Reading a Deaminase Surface, One Mutant at a Time

A lysine stands out on this target. It sits at the end of a strand whose next few residues are small or greasy, so a binder has to offer it something polar while keeping the rest of its face oily. The target is cytidine deaminase from bacteria, the enzyme that converts cytidine to uridine. The binder is a 64-residue miniprotein with two helices that lie against the target. Everything below is computed: the structures are models, and each verdict on binding comes from a predicted interface score, not from an experiment.

Target, cytidine deaminase: MLEAARAALENAYSPYSSIRVAAAVLTGSGQIYAGCNIENSSYSLTICAERSCLFHALVHGEREFKAMAIITDSEQVTSPCGACRQVLAEFAPQMPIIFANPQGERLFSVDQLLPAQFTLQK

Starting binder: SSVERLERLLDEVAPIVVESFREDRRRRNGDGDDDDDDDDDDDDRRIVREFFAAVIAAFRAMAS

This is the structural model for those sequences.
């Protein structure tokens, strides 16, 4: 697990920001999936580490998500971006997240990050 | 204080995740088990803490 998270950080593709982010998710089956940010020159096409990590688990059939760790080498990044919050809220609205940067660790829940989530209410 | 703060975060988060695993077992089993799930809870607690310990190790590798 540690090696997978570090490998994901090293494999981040960030030529435009130079900011590397990796994420790992613990699923309900006890499996761990990792991802990293994959930037694009058209920034709206960038895939964040949280999404690549979650999508990695989803294509393996996982649907229950228990915890996520997000790791970055940048002091400037202190929380997940808004698009990632909406995607995380779709699948794991109450999942706890530990976010780590060089200055320390912070605990969030997805509900805290997106308190007025866009939904198609029924 | 940083080590102690992280341990407090783990203490705060572990019960939440353990309860989520417990609810999953209830759904799969479909019954209201008695409280003999102690071994499963201990295993889940260990898994959660070990999962987040990888975050600590990765953070230490990134910190100057």
């Amino acid at each position: 697990m540690l090696e997978a998270a570090r490998a994901a950080l090293e494999n981040a593709y960030s030529p435009y920001s130079s900011i590397r982010v990796a994420a790992a998710v613990l699923t309900g089956s006890g499996q761990i999936y990792a991802g990293c940010n994959i930037e694009n020159s058209s920034y709206s096409l960038t895939i964040c580490a949280e999404r690549s990590c979650l999508f990695h688990a989803l294509v393996h059939g996982e649907r229950e998500f228990k915890a996520m760790a997000i790791i970055t080498d940048s002091e400037q990044v202190t929380s997940p971006c808004g698009a990632c919050r909406q995607v995380l809220a779709e699948f794991a609205p109450q999942m706890p997240i530990i976010f780590a940067n060089p200055q320390g660790e912070r605990l969030f829940s997805v509900d805290q990050l997106l308190p007025a989530q866009f939904t198609l209410q029924k | 204080s940083s080590v102690e703060r992280l341990e407090r975060l783990l203490d705060e988060v572990a019960p939440i995740v353990v309860e989520s695993f417990r609810e999953d077992r209830r759904r799969r089993n479909g019954d209201g088990d008695d409280d003999d799930d102690d071994d499963d809870d201990d295993d889940d607690r260990r898994i959660v803490r070990e999962f987040f310990a990888a975050v600590i190790a990765a953070f230490r590798a990134m910190a100057s």

That lysine is K66 on the target. In the starting model, binder S20 hydrogen-bonds to it through both its backbone and its side chain, and binder D24 forms a salt bridge with it, although D24 also sits near the like-charged target E64. F21 lies over G28 and K66. Further along helix 1, L6 and L9 rest on target E105, and V13 covers P96 and L107. Helix 2 supplies most of the grease: F51, F52 and V55 cover the strands around A24, L26, M68 and A69, while A58 meets L2 and F59 meets N101. Each mutant below is built on the best design so far.

The first mutant is A54E, on helix 2. Here's my read on A54E: probably a loss in affinity. The old alanine only grazes target M1 and L2. Glutamate is longer and negatively charged, but the model doesn't settle on a placement for this mutant, so its new contacts can't be read and the reason for the loss stays open. The starting design remains the best design so far.

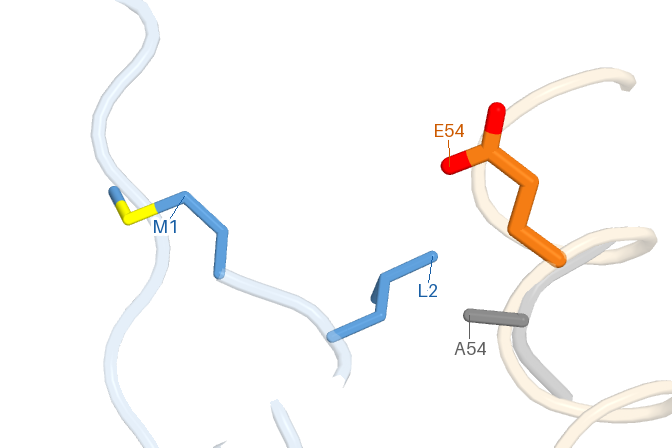
Close-up of A54E near target M1 and L2, with the old side chain in gray, the new one in orange and the target's residues in blue. These views use one predicted model apiece and draw its polar contacts as dashes; the text follows the consensus of the predictions, so the two can differ.

Next comes D24E + F52I + F59V. D24E + F52I + F59V binding outlook: likely negative, and by a wide margin. D24 holds the salt bridge to K66, F52 lies against A67, M68, A69 and I98, and F59 covers N101. The first edit keeps the negative charge on a longer side chain, while the other two replace aromatic rings with smaller greasy groups. Losing that ring surface may be part of the cost, but the mutant has no trustworthy pose and the three edits can't be separated. The best design so far is unchanged.

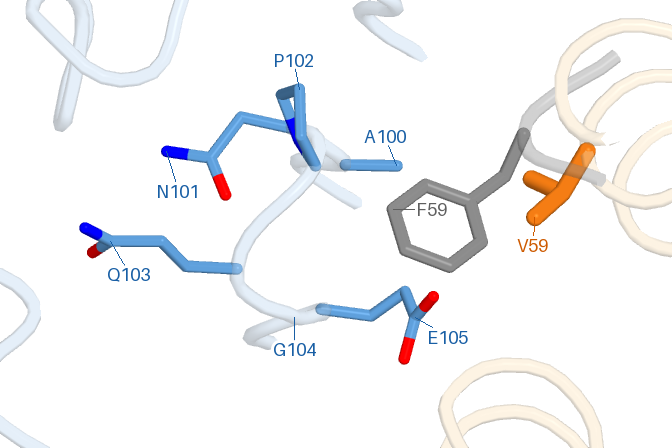
Close-up of F59V on helix 2, with target residues A100 to E105 drawn.

The next mutant is F21G + V55M + A58E. Binding with F21G + V55M + A58E is predicted to worsen. F21 on helix 1 covers target G28 and K66, V55 on helix 2 covers A69 and I71, and A58 touches L2. Glycine has no side chain to cover anything with, which may account for some of the loss. Methionine is longer than valine, and glutamate brings a charge to a spot beside a leucine. The model can't place this mutant reliably, so the blame can't be divided, and the starting design stays in front.

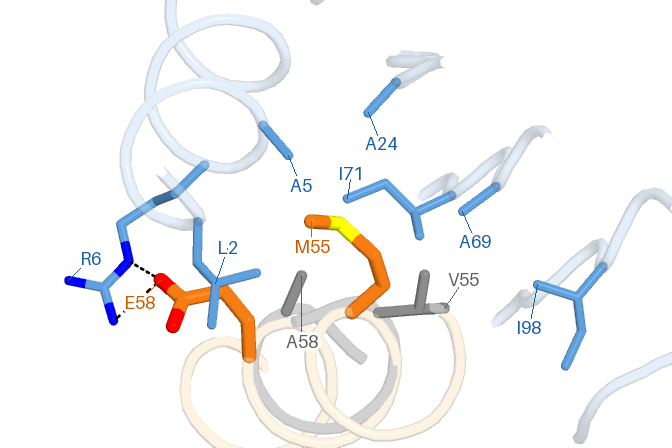
Close-up of V55M and A58E, with target L2, A5, R6, A24, A69, I71 and I98 drawn.

Then S20P + F21Q + A54N. Swapping in S20P + F21Q + A54N will, by prediction, leave the binder a weaker binder of the target. Here the model does give a pose, and the binder has moved. P20 only brushes target Q94, where S20 had hydrogen-bonded to K66, and Q21 has no lasting contact. N54 rests on L2. The D24 salt bridge to K66 is gone, and binder D44 forms one in its place, while V48 meets A67 and F52 meets P96. A likely reading is that these replacements don't make up for the polar grip and aromatic cover that were lost. The mutant is not carried forward.

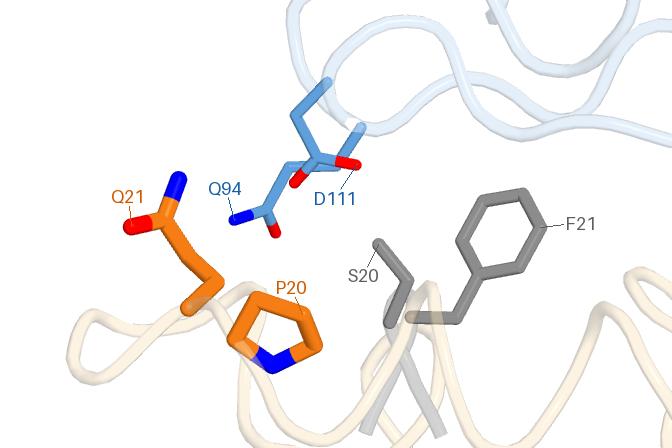
Close-up of S20P and F21Q, with the old binder laid onto the new pose and target Q94 and D111 drawn.

D24N + V55M + A63W follows. Put simply, D24N + V55M + A63W is expected to make this binder stick to the target less tightly. D24 gives up its negative charge here, and neutral asparagine can't form a salt bridge with K66, which is a plausible reason for the loss. V55 had covered A69 and I71, and A63, near the end of helix 2, had no steady partner before a large tryptophan took its place. No dependable pose comes out, so the part each edit plays is unknown. The best design so far still has D24, V55 and A63.

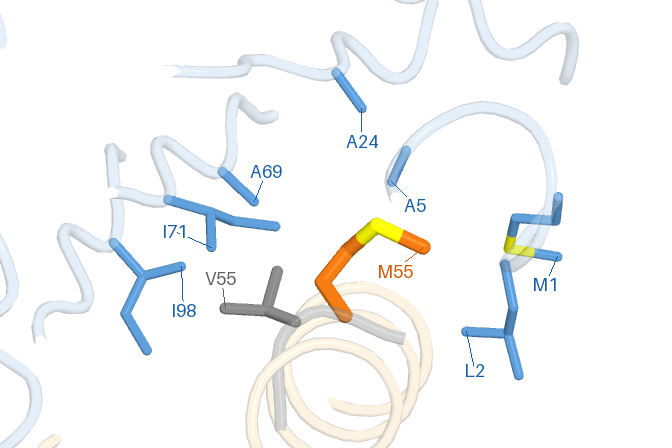
Close-up of V55M, with target M1, L2, A5, A24, A69, I71 and I98 drawn.

A58K is a single edit on helix 2. As far as predicted binding goes, A58K is neutral. The alanine rests on target L2. The lysine keeps that contact and reaches R6 as well, but both side chains are positively charged. The extra contact and the repulsion may roughly cancel. With no clear gain, the edit is not kept.

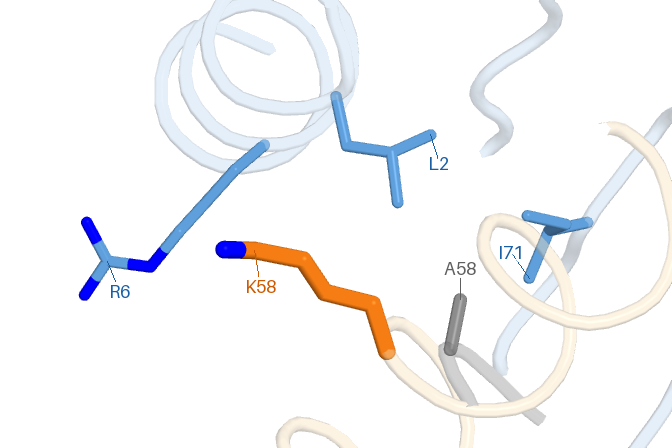
Close-up of A58K, with target L2, R6 and I71 drawn.

S20Y is another single edit, this time at the serine that meets K66. Here's my read on S20Y: probably a loss in affinity. The tyrosine's side chain hydrogen-bonds to the backbone of target F65 and its ring rests on Q94, but S20's hydrogen bonds to K66 are gone. The whole binder shifts: D44 takes over the salt bridge from D24, V48 reaches A67 and F52 reaches P96, while V13 leaves P96 and F21 leaves G28. Tyrosine is far bulkier than serine, and that bulk may be what pushes the helix out of its old seat. The starting design holds its place.

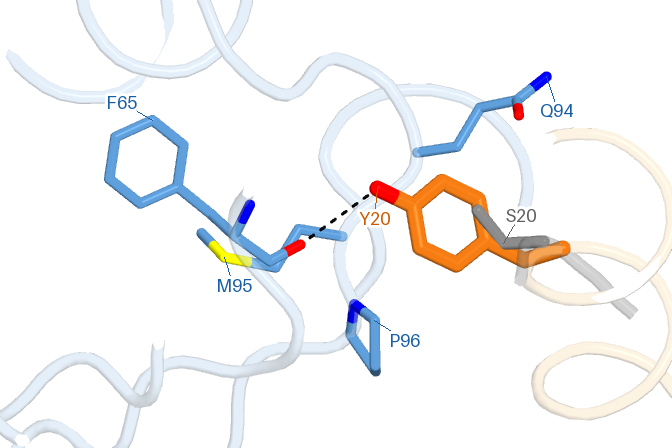
Close-up of S20Y, with the old binder laid onto the new pose and target F65, Q94, M95 and P96 drawn.

Now L6A + V13A + A61F. L6A + V13A + A61F binding outlook: likely negative, and strongly so. L6 rests on target E105 and V13 on P96 and L107, both from helix 1. A61 on helix 2 has no steady contact. Alanine is smaller than leucine or valine, so helix 1 probably loses greasy cover, though the phenylalanine at 61 could also be at fault. The mutant's pose is too uncertain to say more, and none of the three edits is kept.

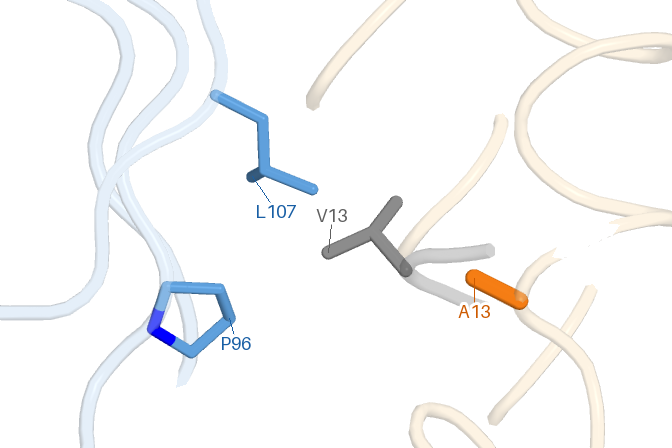
Close-up of V13A, with the mutant laid onto the earlier design's pose and target P96 and L107 drawn.

D43R changes a residue at the start of helix 2 that touches nothing on the target. Binding with D43R is predicted to improve. The arginine touches nothing on the target either, yet the pose shifts. Binder R5 now forms a salt bridge with E105, L9 meets R106 and L10 meets I98, while V17 leaves P96, F51 leaves A69 and F52 leaves A67. The edit puts a positive charge into a long run of aspartates, which may ease repulsion within the binder itself. D43R becomes the best design so far and is carried forward.

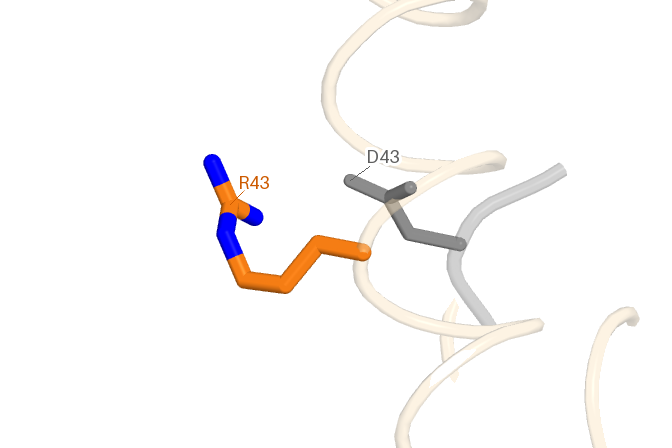
Close-up of D43R, with no target residue close enough to be drawn.

On that new base comes L6P + F52L + A61P. Swapping in L6P + F52L + A61P will, by prediction, leave the binder a much weaker binder of the target. P6 loses L6's contact with E105, and P61 loses a light touch on target L9. L52 grazes I98 just as F52 did. The pose moves again: binder L9 leaves R106 and L107 and L10 leaves I98, with only I16 gaining P96. Proline tends to disrupt helices, and two of them in the binding helices may be the main problem, though the edits came together. The D43R design stays best.

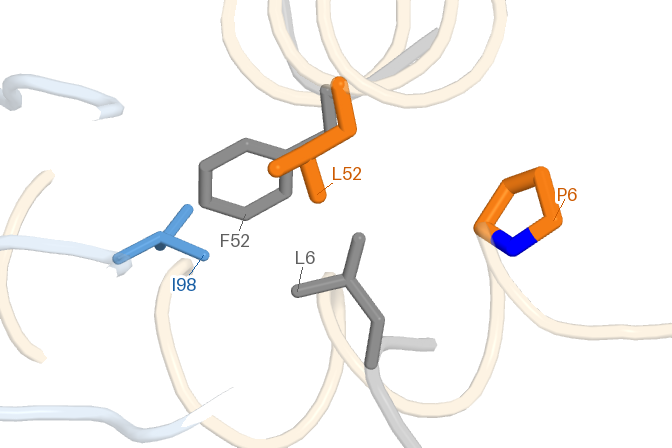
Close-up of L6P and F52L, with the old binder laid onto the new pose and target I98 drawn.

The next mutant is V13A + F21I + R45E. Put simply, V13A + F21I + R45E is expected to make this binder stick to the target far less tightly. In the D43R design, V13 covers P96, I98 and L107, and F21 covers L26, G28 and K66. Both edits there leave a smaller side chain, so reduced cover is a reasonable guess. R45 makes no steady contact, and turning it into glutamate adds another negative charge beside the acidic stretch. No pose can be trusted here, and the three effects remain tangled. Nothing is carried forward.

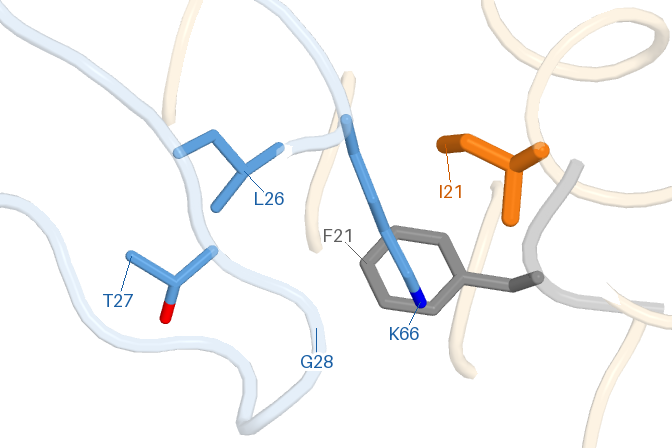
Close-up of F21I, with target L26, T27, G28 and K66 drawn.

L6I + S20R + F59M is next. As far as predicted binding goes, L6I + S20R + F59M is strongly detrimental. L6 meets E105, S20 hydrogen-bonds to K66 and rests on it, and F59 lies over I71 and A100. Isoleucine is a mild change from leucine, and methionine gives up an aromatic ring. The arginine brings a positive charge to a positively charged lysine, and that repulsion is the simplest candidate for the loss. The model offers no firm pose to confirm it. The D43R design remains in front.

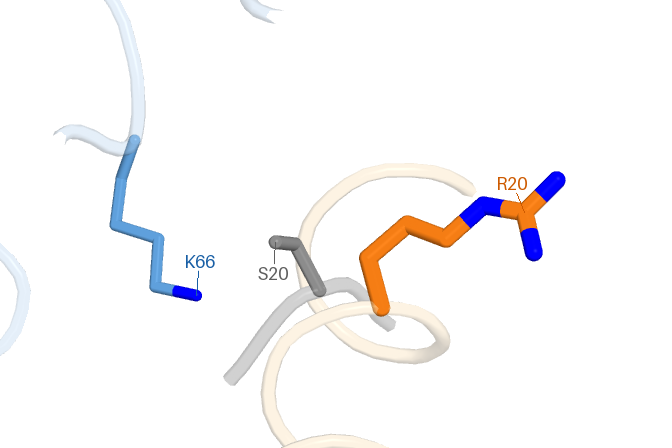
Close-up of S20R, with the mutant laid onto the earlier design's pose and target K66 drawn.

Then V17W + A58Y + A61Q. Here's my read on V17W + A58Y + A61Q: probably a large loss in affinity. V17 on helix 1 rests on K66, A58 on helix 2 meets A5, and A61 lightly touches target L9. Two of the edits put big aromatic rings where a valine and an alanine had been, so crowding is a fair suspicion. The new placement is unclear, and the glutamine's share is unknown. All three positions keep their old residues.

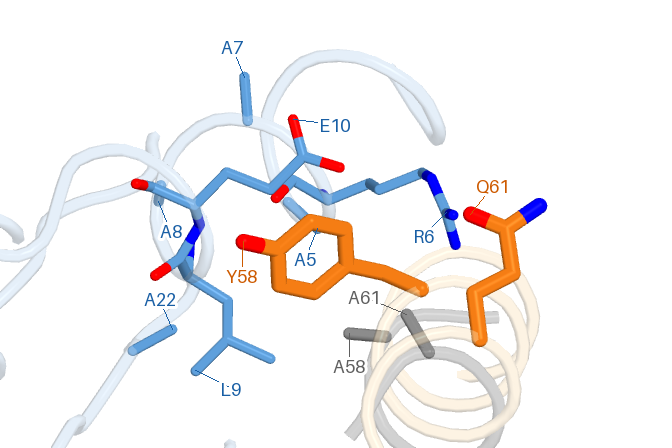
Close-up of A58Y and A61Q, with the mutant laid onto the earlier design's pose and target A5 to E10 and A22 drawn.

S2P + A54E + F59Y brings A54E back in new company. S2P + A54E + F59Y binding outlook: likely positive. P2 grazes E105 as S2 did. E54 keeps the alanine's contact with L2, adds E3, A4 and A5, and its side chain hydrogen-bonds to the backbone of those three residues. Y59 keeps F59's cover of I71 and A100 and adds a side-chain hydrogen bond to the backbone of N101. R5 also gains a hydrogen bond to the backbone of Q103, while L9 leaves R106. The added polar contacts probably help, though no single edit can claim the gain, and A54E alone lost on the starting design. All three edits are carried forward in the new best design so far.

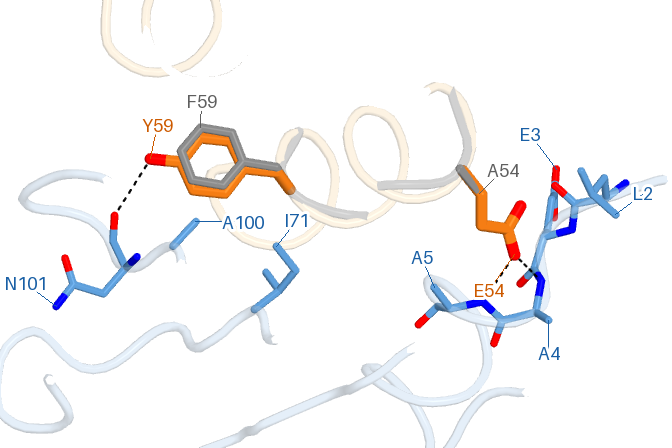
Close-up of A54E and F59Y, with target L2, E3, A4, A5, I71, A100 and N101 drawn.

D37E + E54D + M62L tests the new glutamate. Binding with D37E + E54D + M62L is predicted to worsen sharply. D54 keeps only the contact with L2 and loses the hydrogen bonds to E3, A4 and A5. Aspartate is one carbon shorter, which may be why. M62 had covered target L9, I71, T72 and D73, while L62 meets R6, L9 and E10 instead. Position 37 touches nothing before or after. R5 also loses its bond to Q103, binder L6 leaves A100 and binder L9 leaves L107. I16 and V17 gain P96, and F51 regains A69, but the total still falls. E54 and M62 stay.

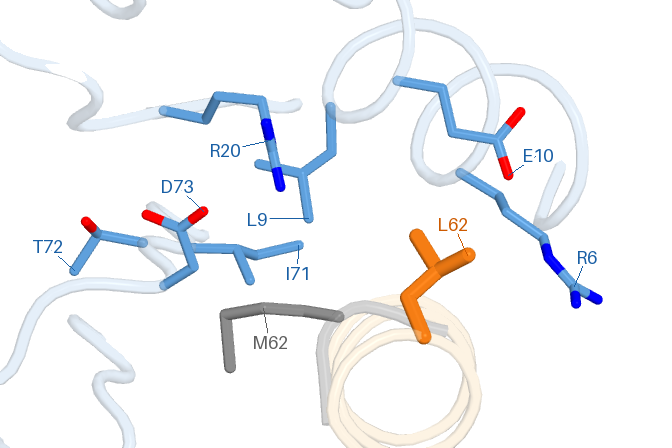
Close-up of M62L, with target R6, L9, E10, R20, I71, T72 and D73 drawn.

V13I + E54P + A61N follows. Swapping in V13I + E54P + A61N will, by prediction, leave the binder a much weaker binder of the target. V13 rests on P96 and L107, E54 holds the backbone of E3, A4 and A5, and A61 meets R6. Proline has no carboxylate to make E54's hydrogen bonds, a likely source of the damage. Isoleucine is only slightly larger than valine, and asparagine puts a polar group where a small alanine had been. With no reliable pose, their shares can't be told apart, and the previous design stays best.

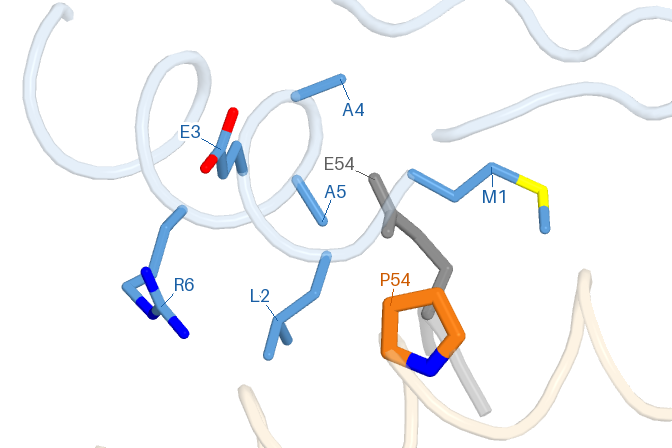
Close-up of E54P, with target M1 to R6 drawn.

Now L10A + I16M + A63L. Put simply, L10A + I16M + A63L is expected to make this binder stick to the target more tightly. L63, near the end of helix 2, now rests on D73, where A63 had no steady contact. M16 lightly touches L107, where I16 had none. A10 gives up most of L10's contact with I98. Around them, P2 meets P102, and R5 moves its hydrogen bond from the backbone of Q103 to that of P102 while also resting on E105. L6 leaves E105 and L9 leaves L107. The larger side chain at 63 may help by covering more surface, but the contacts don't show which edit matters most. All three are carried forward.

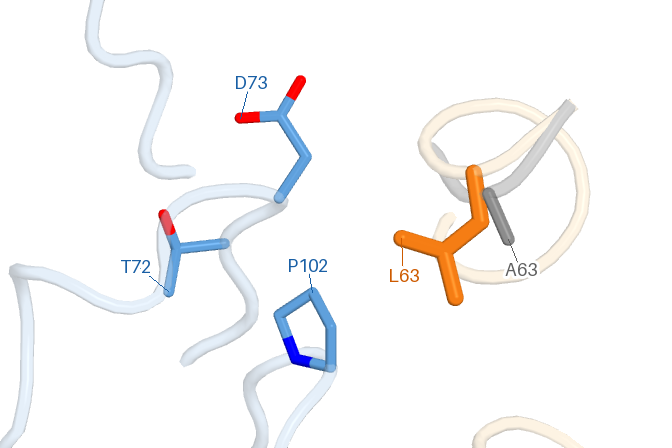
Close-up of A63L, with target T72, D73 and P102 drawn.

E4P sits near the start of helix 1. As far as predicted binding goes, E4P is neutral. Neither the glutamate nor the proline has a steady contact with the target. Proline is usually tolerated in the first turn of a helix, which may be why it does no harm here. It is not carried forward, because it brings no clear gain.

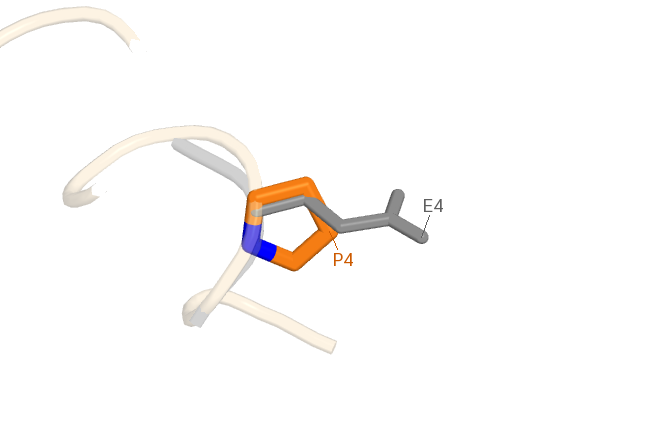
Close-up of E4P, with no target residue close enough to be drawn.

The best design overall is therefore the one that gained L10A + I16M + A63L, on top of D43R and S2P + A54E + F59Y. It is predicted to bind far better than the starting design, and its modelled interface is a confident one.

Final design: SPVERLERLADEVAPMVVESFREDRRRRNGDGDDDDDDDDDDRDRRIVREFFAEVIAAYRAMLS

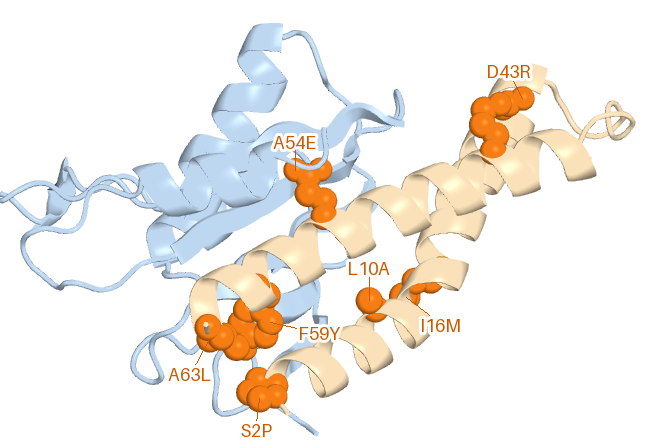
The whole final complex, with the target in pale blue, the binder in pale orange and the side chains that differ from the start as orange spheres.

What does this target want from a binder? Around K66, the predictions favor a small polar residue at 20 and an acid at 24. S20Y lost on its own, and proline and arginine there fell in groups. D24 keeps its salt bridge in the final model, and both mutants that changed it lost, though always alongside other edits.

On helix 1, greasy side chains at 6, 9, 13 and 17 cover A100, I98, L107, A67 and their neighbors, and F21 spreads over L26, G28 and K66. Every mutant that changed 6, 13, 17 or 21 lost, but always in company, so keeping these residues is the cautious choice rather than a proven need. R5 suits E105, where opposite charges meet.

On helix 2, the predictions favor aromatic rings at 51 and 52 over the greasy strands, valine at 55, and methionine at 62. Tyrosine at 59 keeps the ring and adds a hydrogen bond to N101. Glutamate at 54 suits the exposed backbone of A4 and A5, but only in the later pose: it lost by itself on the starting design. Small residues seem safest at 58 and 61, although lysine at 58 was neutral. Leucine at 63 came with a gain, and tryptophan there with a loss.

The things to avoid, as far as these predictions go, are positive charge or bulk at 20, proline in the middle of either helix, and trimming the greasy residues that cover the strands. D43R adds one more lesson: a residue that never touches the target can still change how the whole binder sits.